The target is a phosphopantetheine-binding protein from Actinomycetes, or possibly one domain of it. Its binding site is largely acidic and combines stretches of helix with an exposed loop rich in nonpolar residues. The binder is an antibody Fv. All structures and binding outcomes described here are computational estimates, and none has been measured.

Target sequence: MNAPPSTSEDRQLTVDALRRAVPGLVPEDLDDLADADPLRERLELDSLDFLAFAETLAATARVRIDETDYPDLATLGSCVAFLHRRRASTP

Starting binder: VH: EVQLVQSGAEVKKPGSSVKVSCKASGYGYTIKGIHWVRQAPGQSLEWIGYISSKFNMIDYNQKFKNRATLTVDNPTNTAYMELSSLRSEDTAFYYCVNVKNKKAYWGQGTLVTVSS VL: DIQLTQSPSTLSASVGDRVTITCRASESISRGSKNLLTWFQQKPGKAPKLLMYAASTLQSGVPSRFSGSGSGTEFTLTISSLQPDDFATYYCQQYYQLPRSFGQGTKVEVK

Residues are numbered sequentially along each chain. The prefixes H: and L: mark the binder's heavy and light chains, and unprefixed residues belong to the target.

In the starting model, CDR-H2 surrounds Asp31, with hydrogen bonds from H:Tyr50 and H:Ser52, while H:Phe55 lies against Arg11, Val15, Leu30 and Asp31. The light chain covers the loop at Pro23 and Gly24 and pairs basic side chains with Glu44 and Asp49. Each design is compared with the parent sequence, the best found up to that point.

## Design 1: H:Ser52

With glutamate in place of H:Ser52, the complex is predicted to be looser than that of the parent sequence. The serine, in CDR-H2, hydrogen bonds to Asp31, whereas the variant cannot be positioned reliably on the target. Glutamate probably suits this spot poorly because it replaces a small donor with a longer, negative side chain beside another carboxylate.

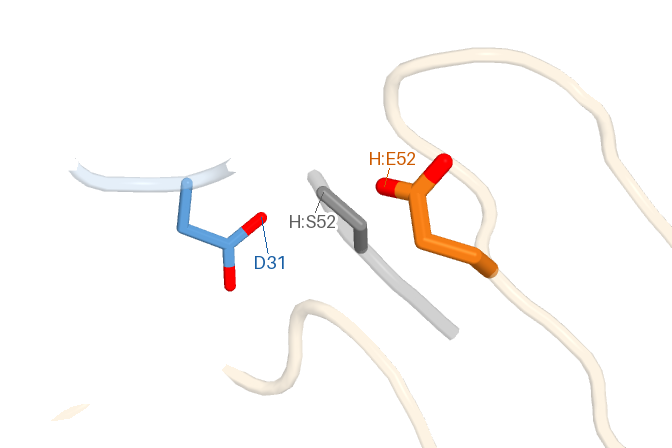
Glutamate (orange) in place of H:Ser52 (gray), with the target's Asp31 (blue). These views use one predicted model apiece and draw its polar contacts as dashes; the text follows the consensus of the predictions, so the two can differ.

## Design 2: H:Asn56

The variant with histidine in place of H:Asn56 is indistinguishable from the parent sequence in predicted binding. Both side chains only graze Gln12, which suggests that this CDR-H2 position is peripheral. A new contact between L:Tyr95 and Val26 brings no evident benefit, and the asparagine stays.

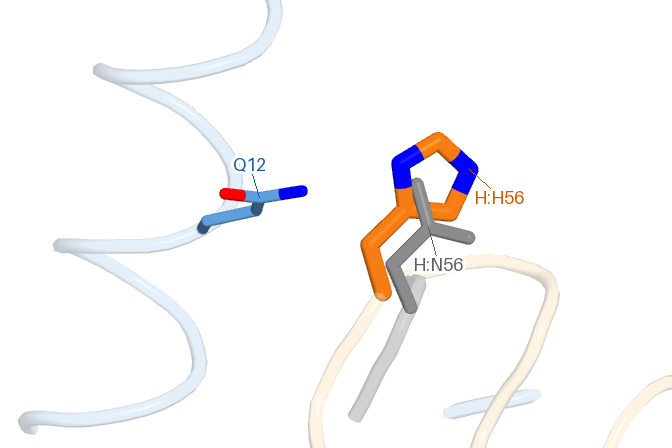
Histidine in place of H:Asn56, shown with Gln12.

## Design 3: H:Ser52 and L:Tyr96

When glutamate in place of H:Ser52 is combined with glutamine in place of L:Tyr96, predicted binding declines. In the parent, the CDR-L3 tyrosine rests on Pro23 and forms a main-chain hydrogen bond with Gly24. The variant has no dependable pose, but glutamate alone already has that effect, so little can be learned about the glutamine.

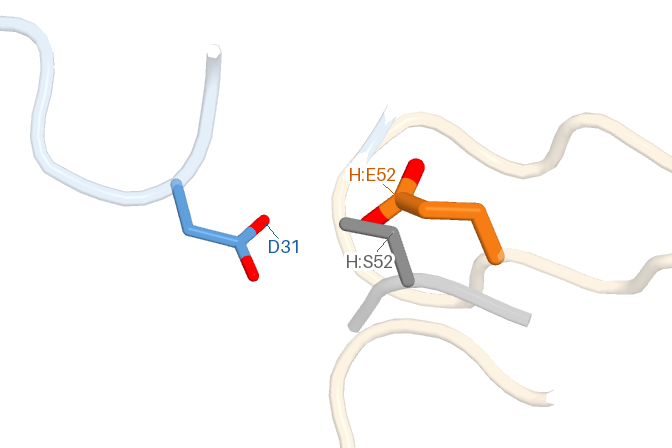
Glutamate in place of H:Ser52, shown with Asp31.

## Design 4: H:Gly33, H:Ser52 and H:Asp59

Leucine in place of H:Gly33, with asparagine in place of both H:Ser52 and H:Asp59, gives a binder predicted to be looser than the parent. Its binding geometry is uncertain. The glycine, in CDR-H1, lies at the edge of Asp31, so leucine and the asparagine at H:52 may crowd that residue. Neutralizing H:Asp59 also removes the charge that pairs with Arg19. These effects cannot be separated.

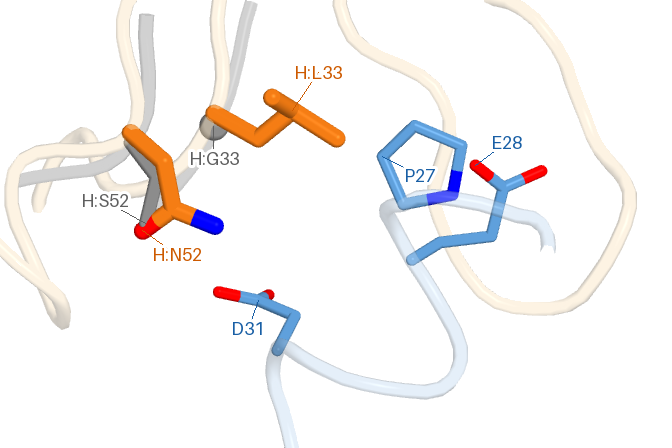
Leucine in place of H:Gly33 and asparagine in place of H:Ser52, shown with Pro27, Glu28 and Asp31.

## Design 5: L:Leu36 and L:Leu98

For valine in place of L:Leu36 and phenylalanine in place of L:Leu98, the predicted binding outlook is positive. Valine preserves the CDR-L1 contact with Gly24. In CDR-L3, the leucine only brushes Arg19, whereas phenylalanine settles against Pro27, and elsewhere H:Phe55 gains contact with Leu76. An aromatic face suits a proline ring and may explain the gain, although neither change is tested alone. Both enter the parent sequence.

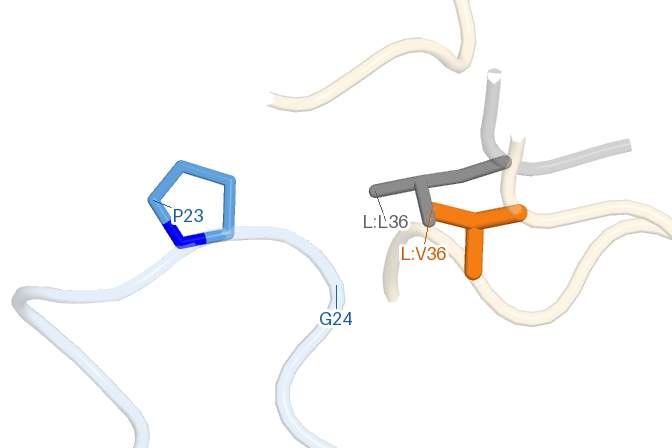
Valine in place of L:Leu36, shown with Pro23 and Gly24.

## Design 6: L:Lys34

With arginine in place of L:Lys34, the modelled complex is about as tight as the parent's. In the current parent this CDR-L1 lysine makes only slight contact with Glu44. Arginine skims Val22, Pro23, Leu43 and Glu44 without engaging any firmly, and L:Arg31 loses its hydrogen bond to the Pro23 backbone. The extra reach seems to add little, and lysine is retained.

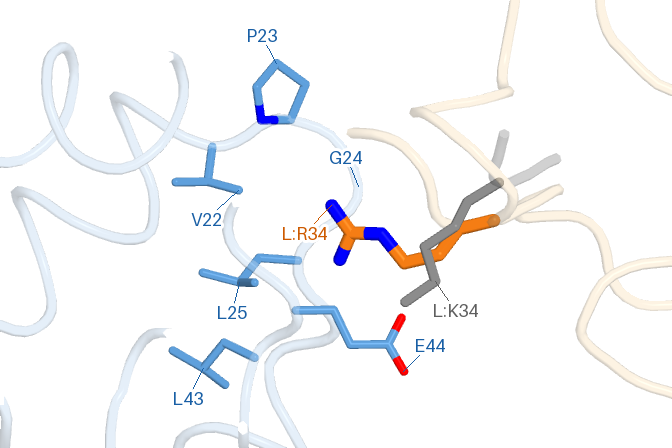
Arginine in place of L:Lys34, shown with Val22, Pro23, Leu43 and Glu44.

## Design 7: H:Gly33, L:Tyr95 and L:Arg100

Set against the parent, a variant with aspartate in place of H:Gly33, histidine in place of L:Tyr95 and lysine in place of L:Arg100 is inferior in predicted binding. In the parent's CDR-L3, the tyrosine lies on Val26 and the arginine lightly touches Val26, Pro27 and Glu28. No trustworthy pose emerges for the variant. Extra bulk and negative charge beside Asp31 are a plausible cause, but the light-chain changes may contribute.

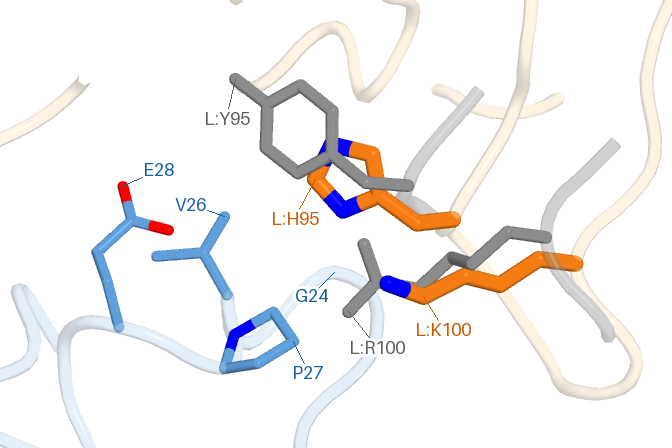
Histidine in place of L:Tyr95 and lysine in place of L:Arg100, shown with Gly24, Val26, Pro27 and Glu28.

## Design 8: H:Ser52 and H:Phe55

When histidine is introduced in place of H:Ser52 and methionine in place of H:Phe55, binding is expected to weaken. The parent's phenylalanine fills a patch formed by Arg11, Val15, Leu30, Asp31 and Leu76. Flexible methionine may fill it less well, and histidine may be too large for the serine's place beside Asp31. Both explanations are tentative, since the variant cannot be placed with confidence.

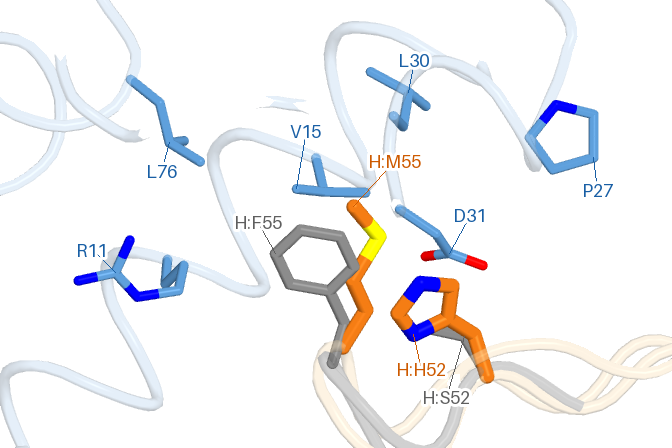
Methionine in place of H:Phe55 and histidine in place of H:Ser52, laid onto the parent's pose beside Arg11, Val15, Leu30, Asp31 and Leu76.

## Design 9: H:Tyr50 and L:Tyr96

Phenylalanine in place of both H:Tyr50 and L:Tyr96 yields a binder computed to be looser than the parent, with no reliable pose. Each change removes only a hydroxyl. H:Tyr50 lies on Pro27 and hydrogen bonds to Asp31, a bond the phenylalanine side chain cannot make. L:Tyr96 bonds to Gly24 through its backbone, which phenylalanine could also do. The heavy-chain change is therefore the likelier cause, though it is not isolated.

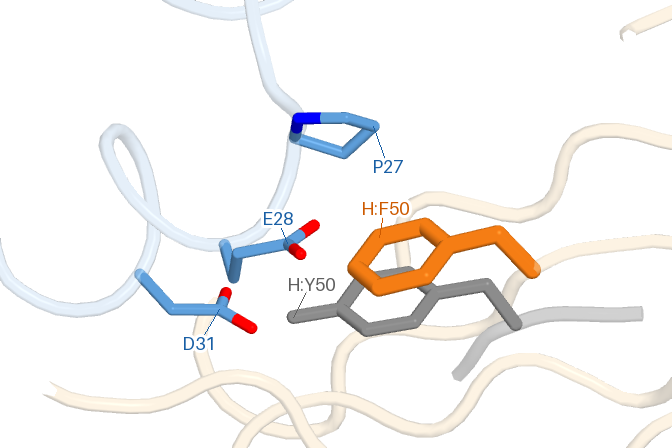
Phenylalanine in place of H:Tyr50, shown with Pro27, Glu28 and Asp31.

## Design 10: H:Lys54

For arginine in place of H:Lys54, the predicted outlook is strongly positive. The CDR-H2 lysine lies against Asp31 and hydrogen bonds to the backbones of Asp31 and Leu33. Arginine keeps these contacts, adds a bond to the Leu30 backbone and forms a salt bridge with Asp35. Its broad guanidinium group can serve several acceptors at once, which apparently outweighs the nearby like charge of Arg11.

Elsewhere, H:Tyr50 and H:Val99 gain contacts with Glu28, and L:Lys34 pairs with Asp49, while H:Met57 leaves Arg19 and L:Arg31 releases the Pro23 backbone. The arginine is carried forward.

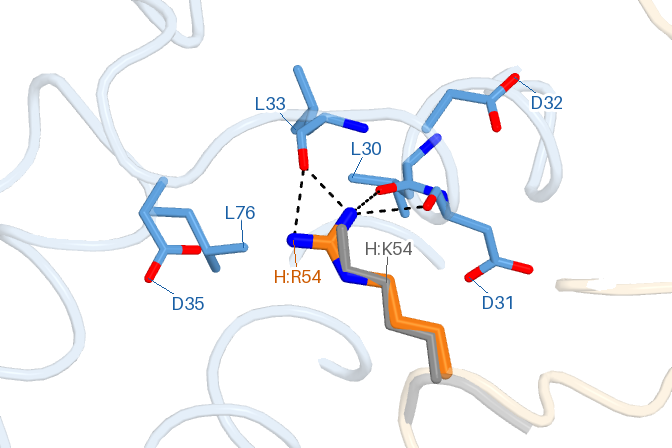
Arginine in place of H:Lys54, shown with Leu30, Asp31, Leu33 and Asp35.

## Design 11: L:Tyr95, L:Phe98 and L:Arg100

With tryptophan in place of L:Tyr95, tyrosine in place of L:Phe98 and threonine in place of L:Arg100, the complex is predicted to be much looser than the parent's. Tryptophan exchanges packing on Gly24 for a main-chain hydrogen bond to it, while L:Tyr96 loses its own bond to that residue. The new tyrosine only grazes Pro27, and threonine makes no lasting contact where arginine bonded to the Leu25 backbone. CDR-L3 appears to fit less well overall, but the contacts do not single out one change.

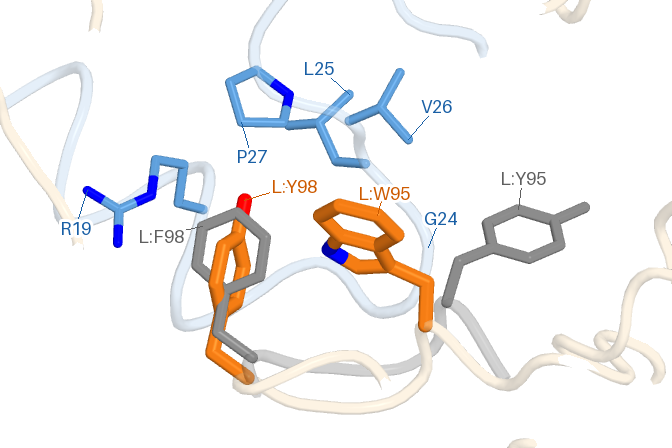
Tryptophan in place of L:Tyr95 and tyrosine in place of L:Phe98, shown with Arg19, Gly24, Leu25 and Pro27.

## Design 12: L:Arg31, L:Gly32 and L:Arg100

The variant with tyrosine in place of L:Arg31, arginine in place of L:Gly32 and tyrosine in place of L:Arg100 is superior to the parent in predicted binding. In CDR-L1, L:Tyr31 gives up a salt bridge to Asp49 and a bond to the Ala21 backbone, but covers Val22 and Pro23 and hydrogen bonds to Asp49. Where glycine made no steady contact, L:Arg32 forms salt bridges with Asp46 and Asp49 and lies along Leu48.

L:Lys34 loses its bonds to Glu44 and Asp49, and L:Tyr100 only brushes Leu25 and Pro27, without the former backbone bond. The gain may thus come from CDR-L1, which now offers a ring to the nonpolar loop and a positive charge to the acidic pair. All three changes are adopted, with their separate shares unknown.

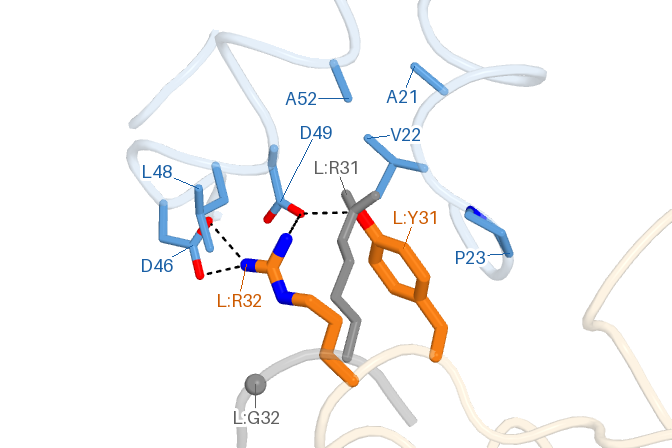
Tyrosine in place of L:Arg31 and arginine in place of L:Gly32, shown with Val22, Pro23, Asp46, Leu48 and Asp49.

## Design 13: H:Tyr50 and H:Arg54

When valine is introduced in place of H:Tyr50 and serine in place of H:Arg54, predicted binding declines sharply and the pose becomes uncertain. Valine can reproduce neither the tyrosine's reach over Pro27 and Glu28 nor its bond to Asp31. Serine is short and uncharged, so it cannot form the salt bridge with Asp35. Either loss could account for the result.

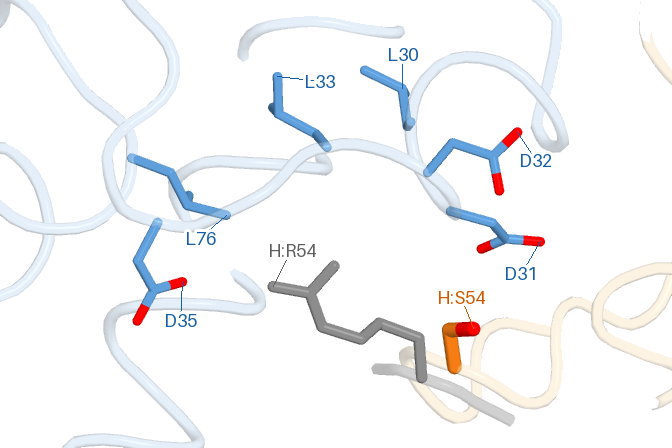
Serine in place of H:Arg54, shown with Leu30, Asp31, Leu33 and Asp35.

## Design 14: H:Tyr50, H:Phe55 and L:Tyr95

Methionine in place of H:Tyr50, tyrosine in place of H:Phe55 and aspartate in place of L:Tyr95 give a binder predicted to be far looser than the parent. Methionine lacks the hydroxyl for Asp31, tyrosine brings a polar group to the patch around Val15 and Leu76, and aspartate replaces a ring resting on Gly24 with a negative charge. Without a credible pose, each remains only a possible cause.

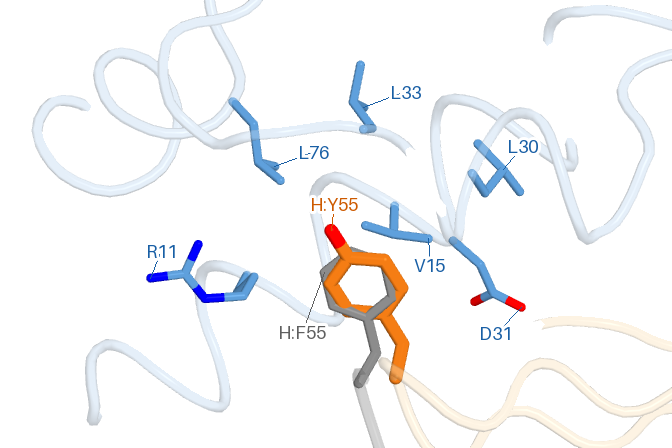
Tyrosine in place of H:Phe55, shown with Arg11, Val15, Leu30, Asp31 and Leu76.

## Design 15: L:Phe98

For tyrosine in place of L:Phe98, the predicted outlook is neutral, and the parent is kept. The ring trades packing on Pro27 for packing on Arg19, and L:Tyr96 loses its main-chain bond to Gly24. Neither this change nor that lost bond therefore seems sufficient to explain the large decline in design 11.

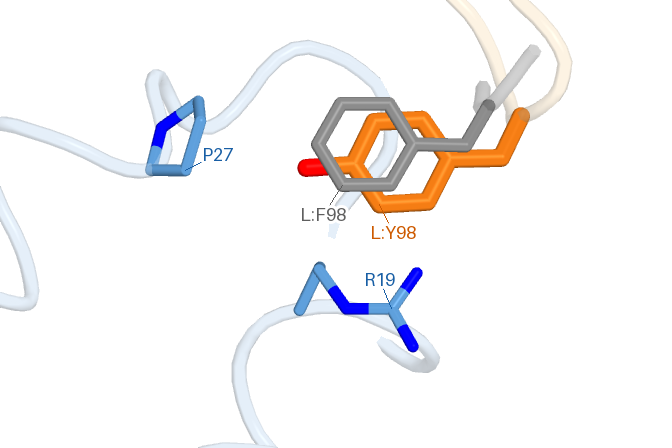
Tyrosine in place of L:Phe98, shown with Arg19 and Pro27.

## The resulting binder

Design 12 is the best overall, with a confidently modelled interface and far better predicted binding than the start. It carries H:Arg54, L:Tyr31, L:Arg32, L:Val36, L:Phe98 and L:Tyr100.

Final binder: VH: EVQLVQSGAEVKKPGSSVKVSCKASGYGYTIKGIHWVRQAPGQSLEWIGYISSRFNMIDYNQKFKNRATLTVDNPTNTAYMELSSLRSEDTAFYYCVNVKNKKAYWGQGTLVTVSS VL: DIQLTQSPSTLSASVGDRVTITCRASESISYRSKNVLTWFQQKPGKAPKLLMYAASTLQSGVPSRFSGSGSGTEFTLTISSLQPDDFATYYCQQYYQFPYSFGQGTKVEVK

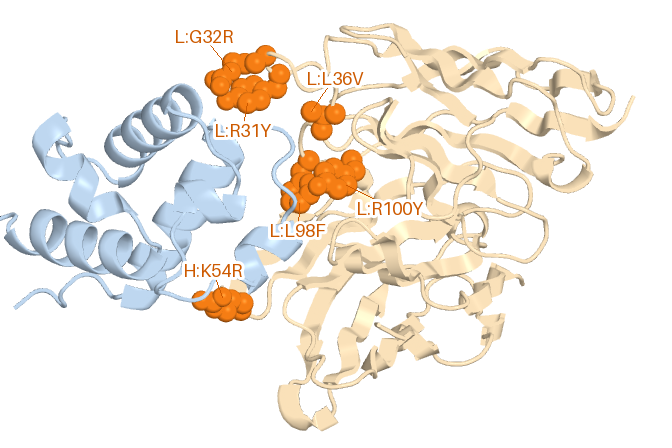
The final complex, with the target in pale blue, the binder in pale orange and the side chains that differ from the start as orange spheres.

## What the target asks of a binder

The predictions favor an interface anchored by CDR-H2 around Asp31. This means tyrosine at H:50 and a small hydroxyl at H:52 to bond with the carboxylate, phenylalanine at H:55 for the patch around Val15, Leu30 and Leu76, and aspartate at H:59 opposite Arg19. The clearest single gain is arginine at H:54, which reaches both the target backbone and Asp35.

On the light chain, the models favor aromatic rings along Val22 to Pro27, with tyrosines at L:31, L:95 and L:96 and phenylalanine or tyrosine at L:98, together with arginine at L:32 facing Asp46 and Asp49. H:56 and L:34 tolerate the alternatives tried.

The predictions argue against negative charge or added bulk at H:33 and H:52, loss of the H:Tyr50 hydroxyl, and replacement of H:Phe55 or L:Tyr95. Apart from glutamate at H:52, these cautions rest on combined changes and are correspondingly less certain.